Nanobody variants against a DUF3052 domain-containing protein

The target is a DUF3052 domain-containing protein from Actinomycetes, and the sequence shown may be only one domain of it.

Target sequence: MSTTAGHAEGQRSSVELRLRAEKLGFSAGQVVQEIGYDTDVDEDLRRAIEEVTGNALVGADYDDVVDAVLLWWRDGDGDLVDALVDALTSLADGGTVWVLSPKAGRPGHVEPSDITEAAPTAGLAQTSTVSAGRDWSGARLVAPRSKRR

The site is a strongly acidic patch. Loops supply D38, D40, D61, D77 and D79, and a helix adds D82 and D86. Among these charges lie a few greasy or neutral spots: I35, Y37, A60, W73, G76, G78 and A83. One positive residue, R74, sits there too.

The binder is a nanobody, a single antibody domain that reaches its target mainly through three loops, CDR1, CDR2 and CDR3. Residues are numbered sequentially along each chain as shown.

Starting binder sequence: DVQLVESGGGLVHPGGSLRLSCAASGRTSSVFAMGWFRQAPGKDREFVAAIGRRGLNTYYADSVQGRFTISRDNDKNSVYLQMNSLKPEDTAVYYCAAARYNVLSYSESKYKYWGRGTQVTVSS

Predicted starting complex, target first:
């Protein structure tokens, strides 16, 4: 019985990232808006989300409803409440905002309480926090279900 | 709060160059996306360029792409616009703007703080 010591890192990383994108709740056909892109983002995760949805990520000036917002957020990126209010404006009823922030101990780490406090102020409810990869933590925020508002 | 002051405007002949500067002051410890807008007489204010918090991610209006370069120096809380190959249609008041968070956008609604502007005139 032998264990293969060297995995095909590229293939296994791609499969792992696609499964992670699906675990984050992304699915085929979704339109996902990306805010806060910079050189530090997880490019493999971005590609995995696009692969699962079948759509390129759309930017801040996209002028239609989105199913989810992917917000890359670091300490020093500004006013989180304003970013979340803008995200909610674009979001379909019951849609999700993922706040992706550097994990504890990494540059730009955001105190979890800052996200927890900002969410209700912006009209969003935080439902979970997960690992989104080696360097990034993800906080899942959901829009309230709207009836006729 | 955040205050923005532009400088470097002036009169220049077509084909000339100018470098605009924008210094931020007040609560500048936060890193924000910043941009330049311009307004010609009798026209709506329009987007020129934006730069992300780290100074690497940039966004340009089509009309200035390849002629203008936005940059920033976070140690000096400043953003710059190098304007080359200037044309008469570049004549405008140029405004520095700061977003309240790290977003690159051509929409004025993403920008909370605005400078008073500096005049650029491109004329024979």
């Amino acid at each position: 019985m032998s264990t293969t010591a060297g995995h095909a890192e590229g293939q296994r990383s791609s499969v792992e990232l696609r499964l992670r994108a699906e675990k984050l709740g992304f699915s085929a056909g979704q339109v996902v808006q990306e805010i806060g892109y910079d050189t530090d983002v997880d490019e493999d995760l971005r590609r995995a989300i696009e692969e699962v949805t079948g759509n390129a990520l759309v930017g801040a000036d996209y002028d239609d409803v989105v199913d989810a917002v992917l917000l890359w957020w670091r300490d020093g990126d500004g006013d989180l409440v304003d970013a979340l209010v803008d995200a909610l404006t674009s979001l379909a009823d019951g849609g999700t905002v993922w706040v992706l922030s550097p994990k504890a101990g990494r540059p730009g780490h955001v105190e979890p309480s800052d996200i927890t406090e900002a969410a209700p102020t912006a009209g969003l409810a935080q439902t979970s926090t997960v690992s989104a990869g080696r360097d990034w933590s993800g906080a899942r925020l959901v829009a309230p279900r709207s009836k006729r508002r | 709060d955040v205050q923005l002051v532009e400088s470097g405007g002036g009169l220049v002949h077509p084909g000339g160059s100018l470098r605009l500067s924008c210094a931020a002051s007040g609560r500048t410890s936060s890193v924000f996306a910043m941009g330049w807008f311009r307004q010609a007489p009798g026209k709506d204010r329009e987007f020129v360029a934006a730069i992300g918090r780290r100074g690497l991610n940039t966004y340009y209006a089509d009309s200035v792409q390849g002629r203008f370069t936005i940059s920033r120096d976070n140690d000096k809380n400043s953003v710059y616009l190098q304007m080359n190959s200037l044309k008469p249609e570049d004549t405008a008041v140029y405004y520095c703007a700061a977003a309240r968070y790290n977003v690159l956008s051509y929409s004025e609604s993403k920008y909370k703080y605005w400078g008073r502007g500096t005049q650029v005139t491109v004329s024979s």

In the starting model, CDR3 makes most of the contacts, CDR2 reaches D38, T39, D40 and G76, and CDR1 adds F32 against G78. Everything here, structures and outcomes alike, is a computer model's prediction; no experiment has checked it. Each variant is compared with the current lead, which changes only when a variant is predicted to be better.

1. Could I trouble you to assess whether L56I+N57V turns this binder into a better or a worse one? Both positions are in CDR2, where the binder's L56 rests against the target's T39 and N57 uses its side chain to hydrogen-bond the backbone of Y37. A better binder, by prediction, so this variant becomes the current lead. I56 now only grazes D38 and T39, while V57 lies against Y37 and D38. The likely gain is a nonpolar side chain beside the ring of Y37, though the two mutations are not tested apart.

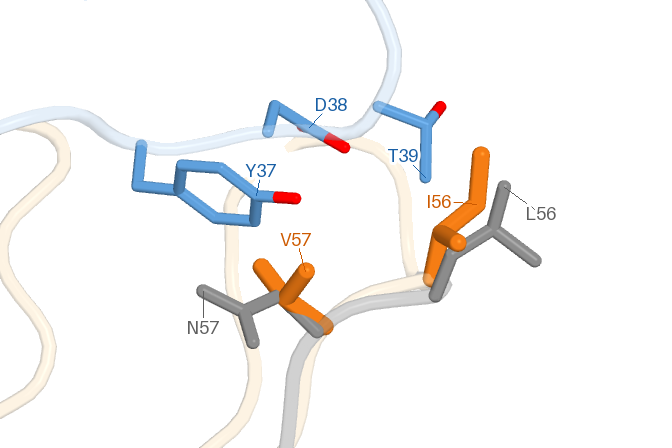
L56I and N57V in close-up, with the old side chains in gray, the new ones in orange and the target's Y37, D38 and T39 in blue. Here and below, any dashes link polar atoms that lie close in one sampled model; a bond that most other predictions lack is treated as absent in the text.

2. Real talk: is R100N bad news for binding? In CDR3, R100 pairs backbone to backbone with the target's D79, and its side chain lies along D82 and forms a salt bridge with it. Yes, predicted binding suffers, and the current lead stays. N100 keeps the backbone pairing and still hydrogen-bonds D82, but the salt bridge is gone. Asparagine is polar but uncharged, which probably suits this acidic patch less well than arginine does.

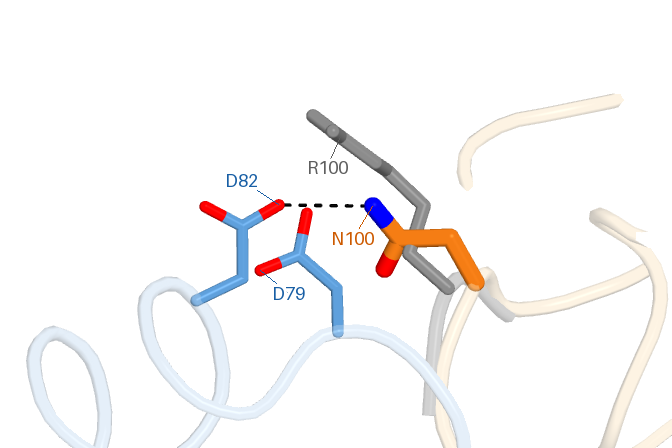
R100N in close-up, with the target's D79 and D82.

3. Is R100H+Y101W likely to strengthen binding? R100 has the contacts just described. Its neighbor Y101 nestles among the target's W73, G78, D82, A83 and D86, and hydrogen-bonds D86. No, it probably weakens it, and by a wide margin, so the lead is unchanged. H100 keeps a hydrogen bond and contact with D82 but loses the backbone pairing with D79. W101 reaches I35, W73, A83 and D86 without the hydrogen bond, and N102 gains one to D77. Lost polar and charged contacts are a plausible cause, but the two mutations can't be separated.

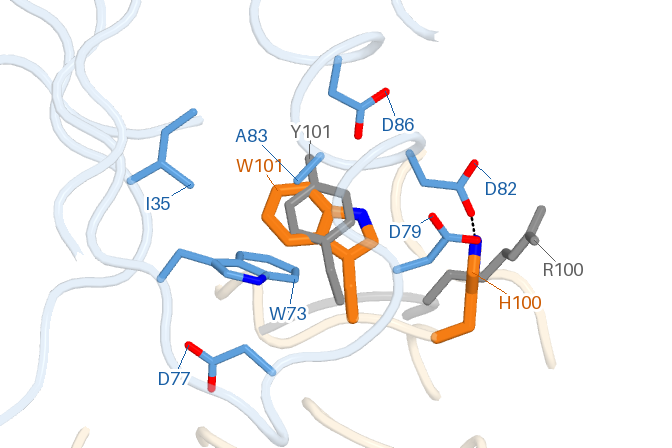
R100H and Y101W in close-up, with the target's I35, W73, D77, D79, D82, A83 and D86.

4. Would R54Y+Y101F make a better or a worse binder? R54, in CDR2, sits against the target's D38 and forms salt bridges with D38 and D40, while Y101 has the contacts given above. A much worse one, the model predicts, and the lead stands. Y54 turns to R74 and D77, hydrogen-bonding D77. F101 still touches W73, D82, A83 and D86 but has no hydroxyl for D86, although K110 picks up a salt bridge there. Losing the positive charge at 54, the hydroxyl at 101, or both could explain the drop.

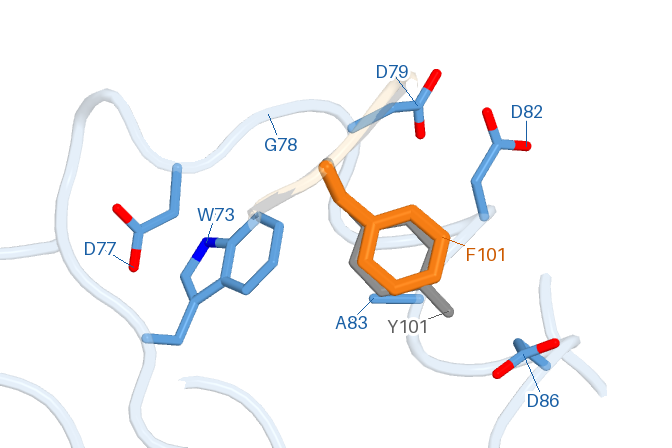
Y101F in close-up, with the target's W73, D77, G78, D79, D82, A83 and D86.

5. Is Y101I, on its own, bad news? The tyrosine still has its five neighbors, W73, G78, D82, A83 and D86, and its hydrogen bond to D86. Yes, very bad news: predicted binding falls sharply and the lead is kept. I101 touches only W73 and A83. Nearby, R100 loses its backbone pairing with D79 and K110 its contact with D86, while N102 gains a hydrogen bond to D77. Isoleucine is greasy but has neither an aromatic ring nor a hydroxyl, and here no other mutation shares the blame.

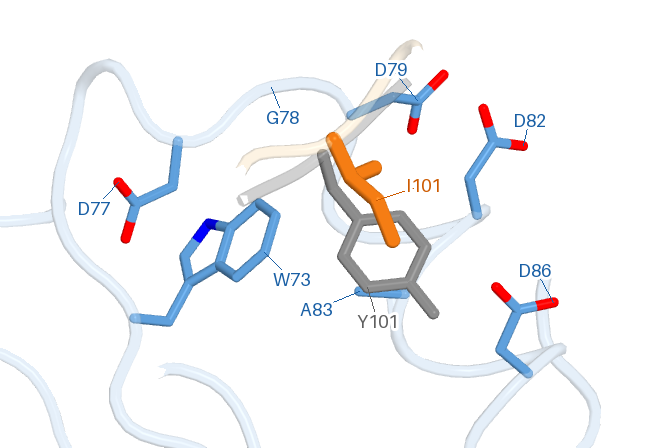
Y101I in close-up, with the target's W73, D77, G78, D79, D82, A83 and D86.

6. Is Y101T+L104A+Y106W+K110R likely to strengthen binding? All four are in CDR3. Y101 is as before, L104 lightly meets the target's A60, Y106 lies on D61 and hydrogen-bonds it through its backbone, and K110 rests against D86. No, it is predicted to weaken it greatly, and the lead remains. The model finds no dependable placement for this variant, so there are no new contacts to interpret. Losing the large tyrosine at 101 may contribute, but four simultaneous mutations leave the cause open.

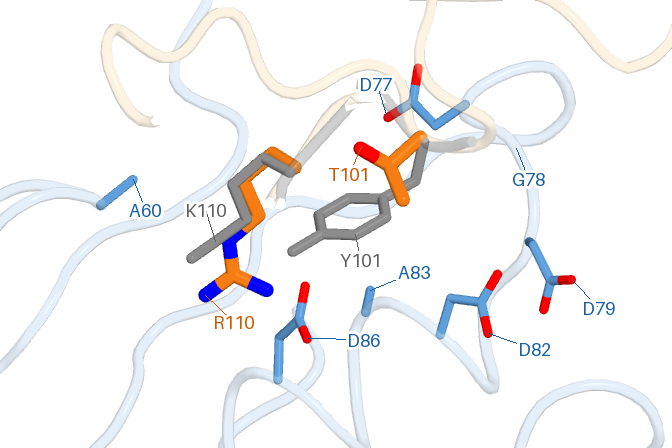
Y101T and K110R laid onto the earlier design's pose, with the target's A60, D77, G78, D79, D82, A83 and D86.

7. Could you judge whether Y106S makes this a better or a worse binder? In the lead, Y106 covers the target's D61 and hydrogen-bonds it through its backbone. A better binder, by prediction, and S106 is carried forward. The backbone hydrogen bond stays and the serine side chain adds another to D61. Y59, in CDR2, now also contacts and hydrogen-bonds D61, and K110 gains a salt bridge with D86. A likely reason is that the smaller, polar serine leaves room for Y59 to share this aspartate.

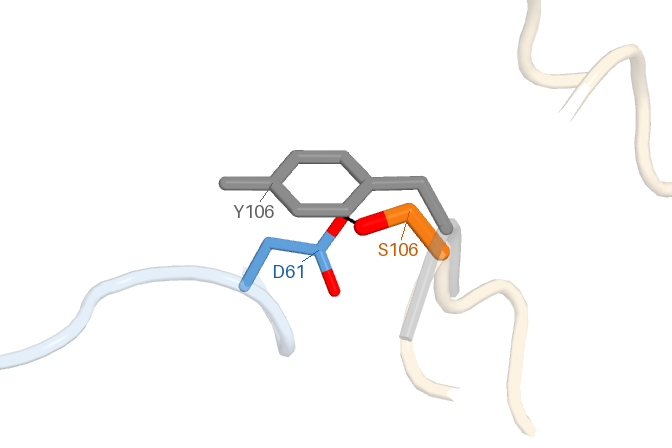
Y106S in close-up, with the target's D61.

8. Real talk again: is F32G+R53A+V103I+S105T bad news? F32, in CDR1, lies over the target's G76, D77 and G78. R53, in CDR2, hydrogen-bonds the backbone of D75 and G76, rests on G76 and forms a salt bridge with D77. In CDR3, V103 touches I35 and S105 hydrogen-bonds D61. No, good news: predicted binding rises, and all four mutations join the lead. G32 and A53 leave only light touches near G76 and D77, I103 reaches A60 as well as I35, and T105 keeps the bond to D61. R54 now rests on D40 and R100 gains a salt bridge with D79, while Y101 loses G78 and K110 its packing on D86. The contacts don't clearly explain the gain, since a charged pair is given up, and no single mutation can claim it.

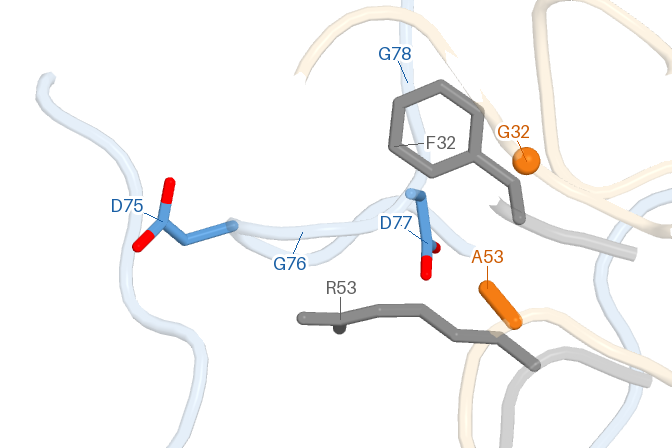
F32G and R53A in close-up, with the target's D75, G76, D77 and G78.

9. Is R54I+T105Y likely to strengthen binding? R54 lies against the target's D38 and D40 with salt bridges to both, though its like charge sits close to R74. T105 hydrogen-bonds D61. No, it probably weakens it severely, and the lead holds. I54 just brushes D38, and Y105 trades the D61 bond for contact with A60. K110 shifts to hydrogen bonds with T89 and the backbone of D86, losing its salt bridge. An uncharged side chain facing two aspartates is a likely handicap, but T105Y may share the blame.

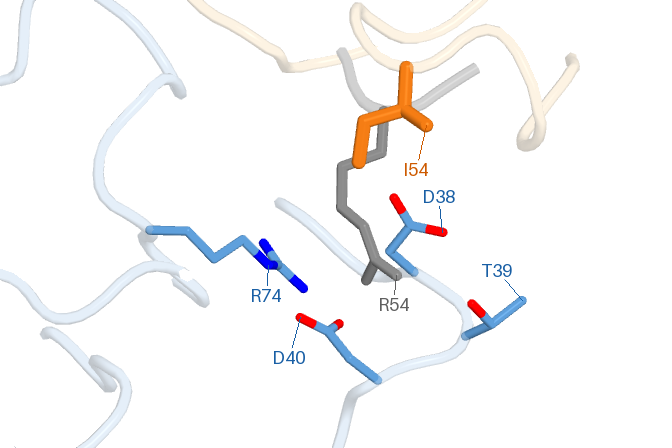
R54I in close-up, with the target's D38, T39, D40 and R74.

10. Would S30R+A33S+A53P+S107K give a better or a worse binder? These positions do little in the lead: S30 skims the target's G78, A33 has no lasting contact, A53 skims G76 and D77, and S107 skims D61. Neither; it is predicted to be comparable, so the lead is not replaced. R30 forms a salt bridge with D79. K107 covers D61, pairs with D63 and hydrogen-bonds the backbone of Y62. S33 and P53 change nothing visible. R54, however, swaps its hold on D40 for a salt bridge with D77, which may offset some of the new charge pairing.

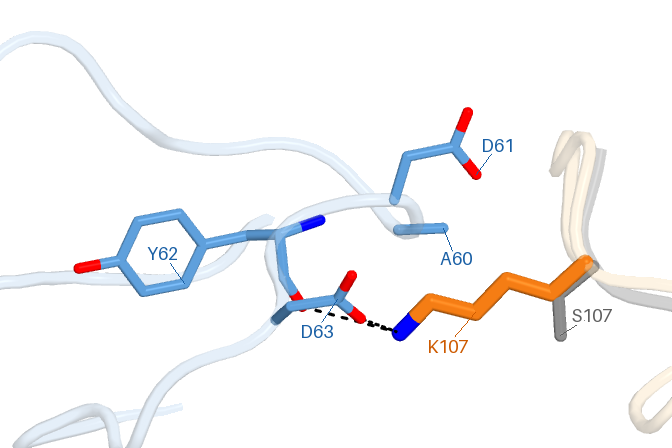
S107K in close-up, with the target's A60, D61, Y62 and D63.

11. Is S29G+R54S+Y101F+N102G bad news for binding? S29, in CDR1, lightly meets the target's G78. R54 holds D38 and D40, Y101 sits among W73, D82, A83 and D86 with its hydrogen bond to D86, and N102 touches D77 and pairs with it backbone to backbone. Yes, predicted binding collapses, and the lead stays. The model offers no trustworthy pose, so the new contacts are unknown. Removing the charge at 54 and the hydroxyl at 101 together may well hurt, but the four mutations can't be told apart.

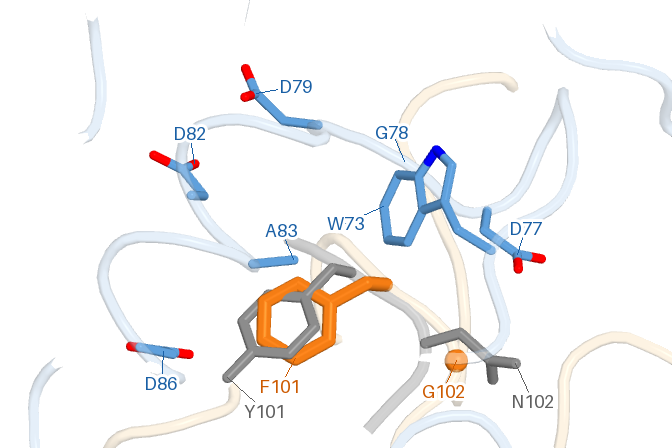
Y101F and N102G in close-up, with the target's W73, D77, G78, D79, D82, A83 and D86.

12. Is I103V likely to strengthen binding? I103 lies against the target's I35 and A60. No, the prediction is neutral, and the lead keeps its isoleucine. V103 retains only a light touch on A60, while Y101 gains contact with I35. Valine is slightly smaller but just as greasy, and the shift of Y101 may make up for the lost contact.

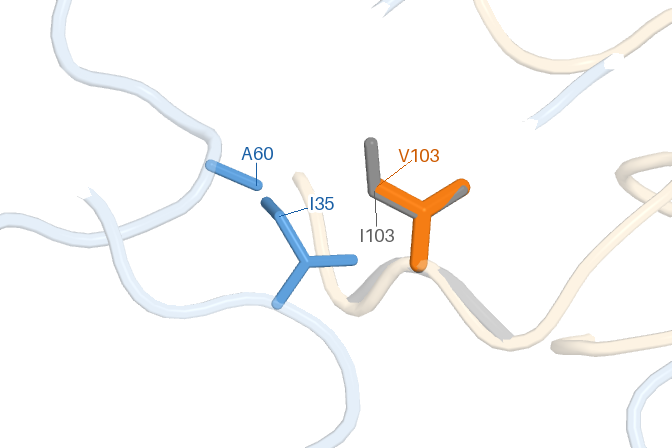
I103V in close-up, with the target's I35 and A60.

13. Does Y101L+L104R turn the lead into a better or a worse binder? Y101 is still set among the target's W73, D82, A83 and D86, bonded to D86, and L104 just reaches A60. A far worse one, by prediction, so the lead is untouched. L101 meets only A83, and R104 still does no more than skim A60. N102 gains a backbone pairing with G36, but V57 loses Y37, and Y59 and the backbone of S106 lose their hydrogen bonds to D61. Leucine, like isoleucine, lacks the ring and hydroxyl, though L104R may also matter.

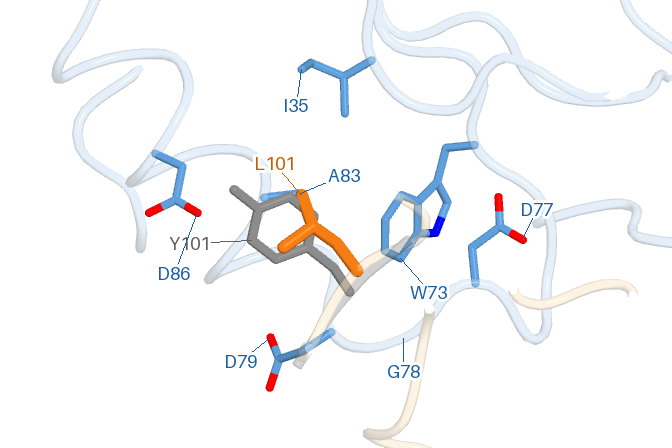
Y101L in close-up, with the target's I35, W73, D77, G78, D79, A83 and D86.

14. Is V57K bad news? V57 rests on the target's Y37 and D38. No, it's neutral news: predicted binding is about the same, and valine stays in the lead. K57 touches the same two residues, and the model shows no salt bridge to D38. With no new charge pairing, a similar result is unsurprising.

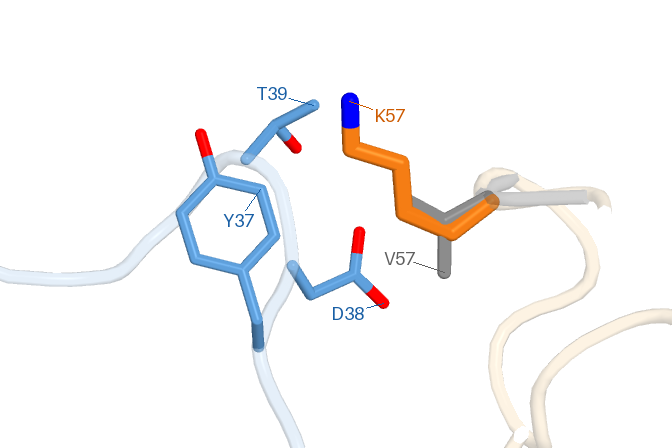
V57K in close-up, with the target's Y37, D38 and T39.

15. Is S30L likely to strengthen binding? S30, in CDR1, only skims the target's G78. No, probably neutral, and the lead carries on as it was. L30 skims D79 instead. A side chain at the rim that makes so little contact before and after probably has little influence.

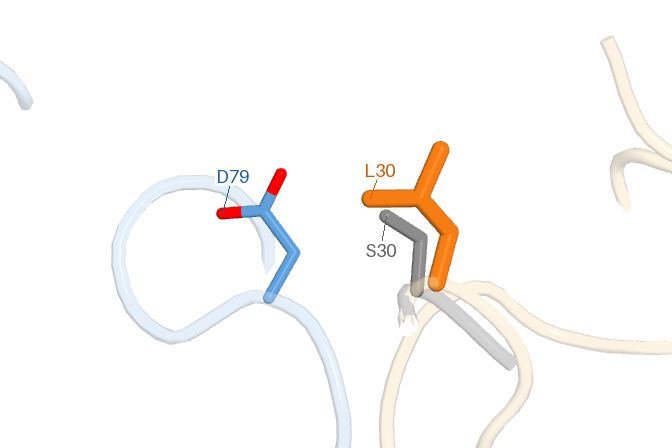
S30L in close-up, with the target's D79.

16. And S30L+V31H+Y101A+T105F: a better binder or a worse one? S30 and V31 lightly meet the target's G78, V31 also G76. Y101 has its usual contacts and hydrogen bond to D86, and T105 hydrogen-bonds D61. A far worse one, the model predicts, and the lead survives. A101 keeps only W73 and A83, and F105 moves onto A60 and D86 without the D61 bond. H31 skims G76, D77 and G78, while L30 settles nowhere. R54 loses contact with D40 and V57 with Y37. I103 trades A60 for A83, and N102 gains a hydrogen bond to D77. Shrinking Y101 to alanine is a plausible main cause, but it isn't isolated here.

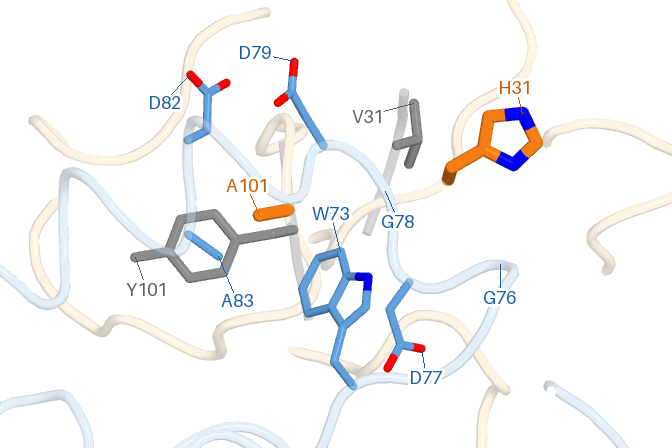
V31H and Y101A in close-up, with the target's W73, G76, D77, G78, D79, D82 and A83.

17. Is I56T+S106R bad news for binding? I56 skims the target's D38 and T39, while S106 hydrogen-bonds D61 through both backbone and side chain. No, it's neutral: the prediction is comparable, and the lead is not replaced. T56 gains a hydrogen bond to D38. R106 keeps the backbone bond, covers D61 and adds a salt bridge with it, but I103 loses I35. The new polar contacts may be balanced by that lost greasy one.

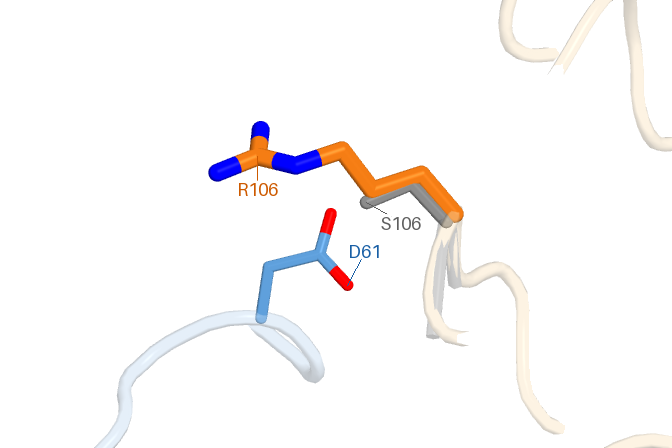
S106R in close-up, with the target's D61.

Which design stands at the end? The one carrying L56I, N57V, Y106S, F32G, R53A, V103I and S105T, predicted to be far better than the starting binder.

Final binder sequence: DVQLVESGGGLVHPGGSLRLSCAASGRTSSVGAMGWFRQAPGKDREFVAAIGARGIVTYYADSVQGRFTISRDNDKNSVYLQMNSLKPEDTAVYYCAAARYNILTSSESKYKYWGRGTQVTVSS

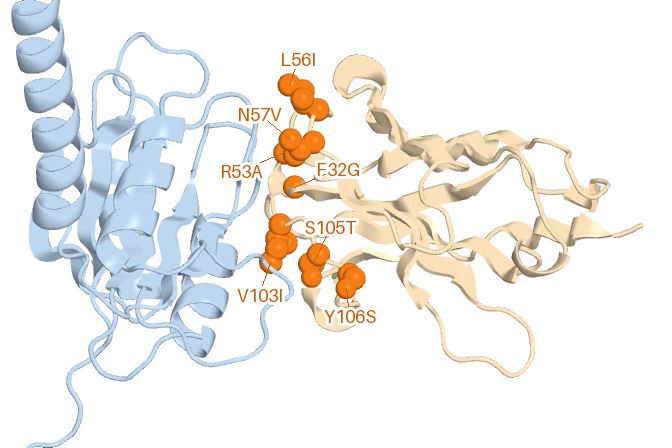
The whole final complex, with the target in pale blue, the binder in pale orange and the side chains that differ from the start as orange spheres.

What does this target want from a binder? Above all, the predictions favor tyrosine at 101, where a ring meets W73 and A83 and a hydrogen bond reaches D86. Every replacement there comes out far worse, although only isoleucine is tested alone. Phenylalanine and tryptophan, which keep a ring, also fail, but always in company.

Positive charge matters next. Arginine at 100, facing D79 and D82, is favored over asparagine in a direct test. Arginine at 54, facing D38 and D40, looks equally worth keeping: tyrosine, isoleucine and serine all appear in far worse variants, though never alone. Charge isn't a cure-all, since arginine at 30 and lysine at 107 arrive in a variant that is merely comparable, and the lead does without R53.

Around D61, small polar residues do well. Serine at 106 is favored over tyrosine, and arginine there, tested with I56T, is no better. Threonine at 105 keeps its hydrogen bond, while tyrosine and phenylalanine there occur only in far worse combinations. Near Y37, valine at 57 suits the site and lysine is tolerated. At 103, valine and isoleucine are about equal, and position 30 is forgiving.

The things to avoid, then, are trimming or flattening the chemistry at 101, removing positive charge at 100 and probably at 54, and crowding the surroundings of D61 with bulky rings.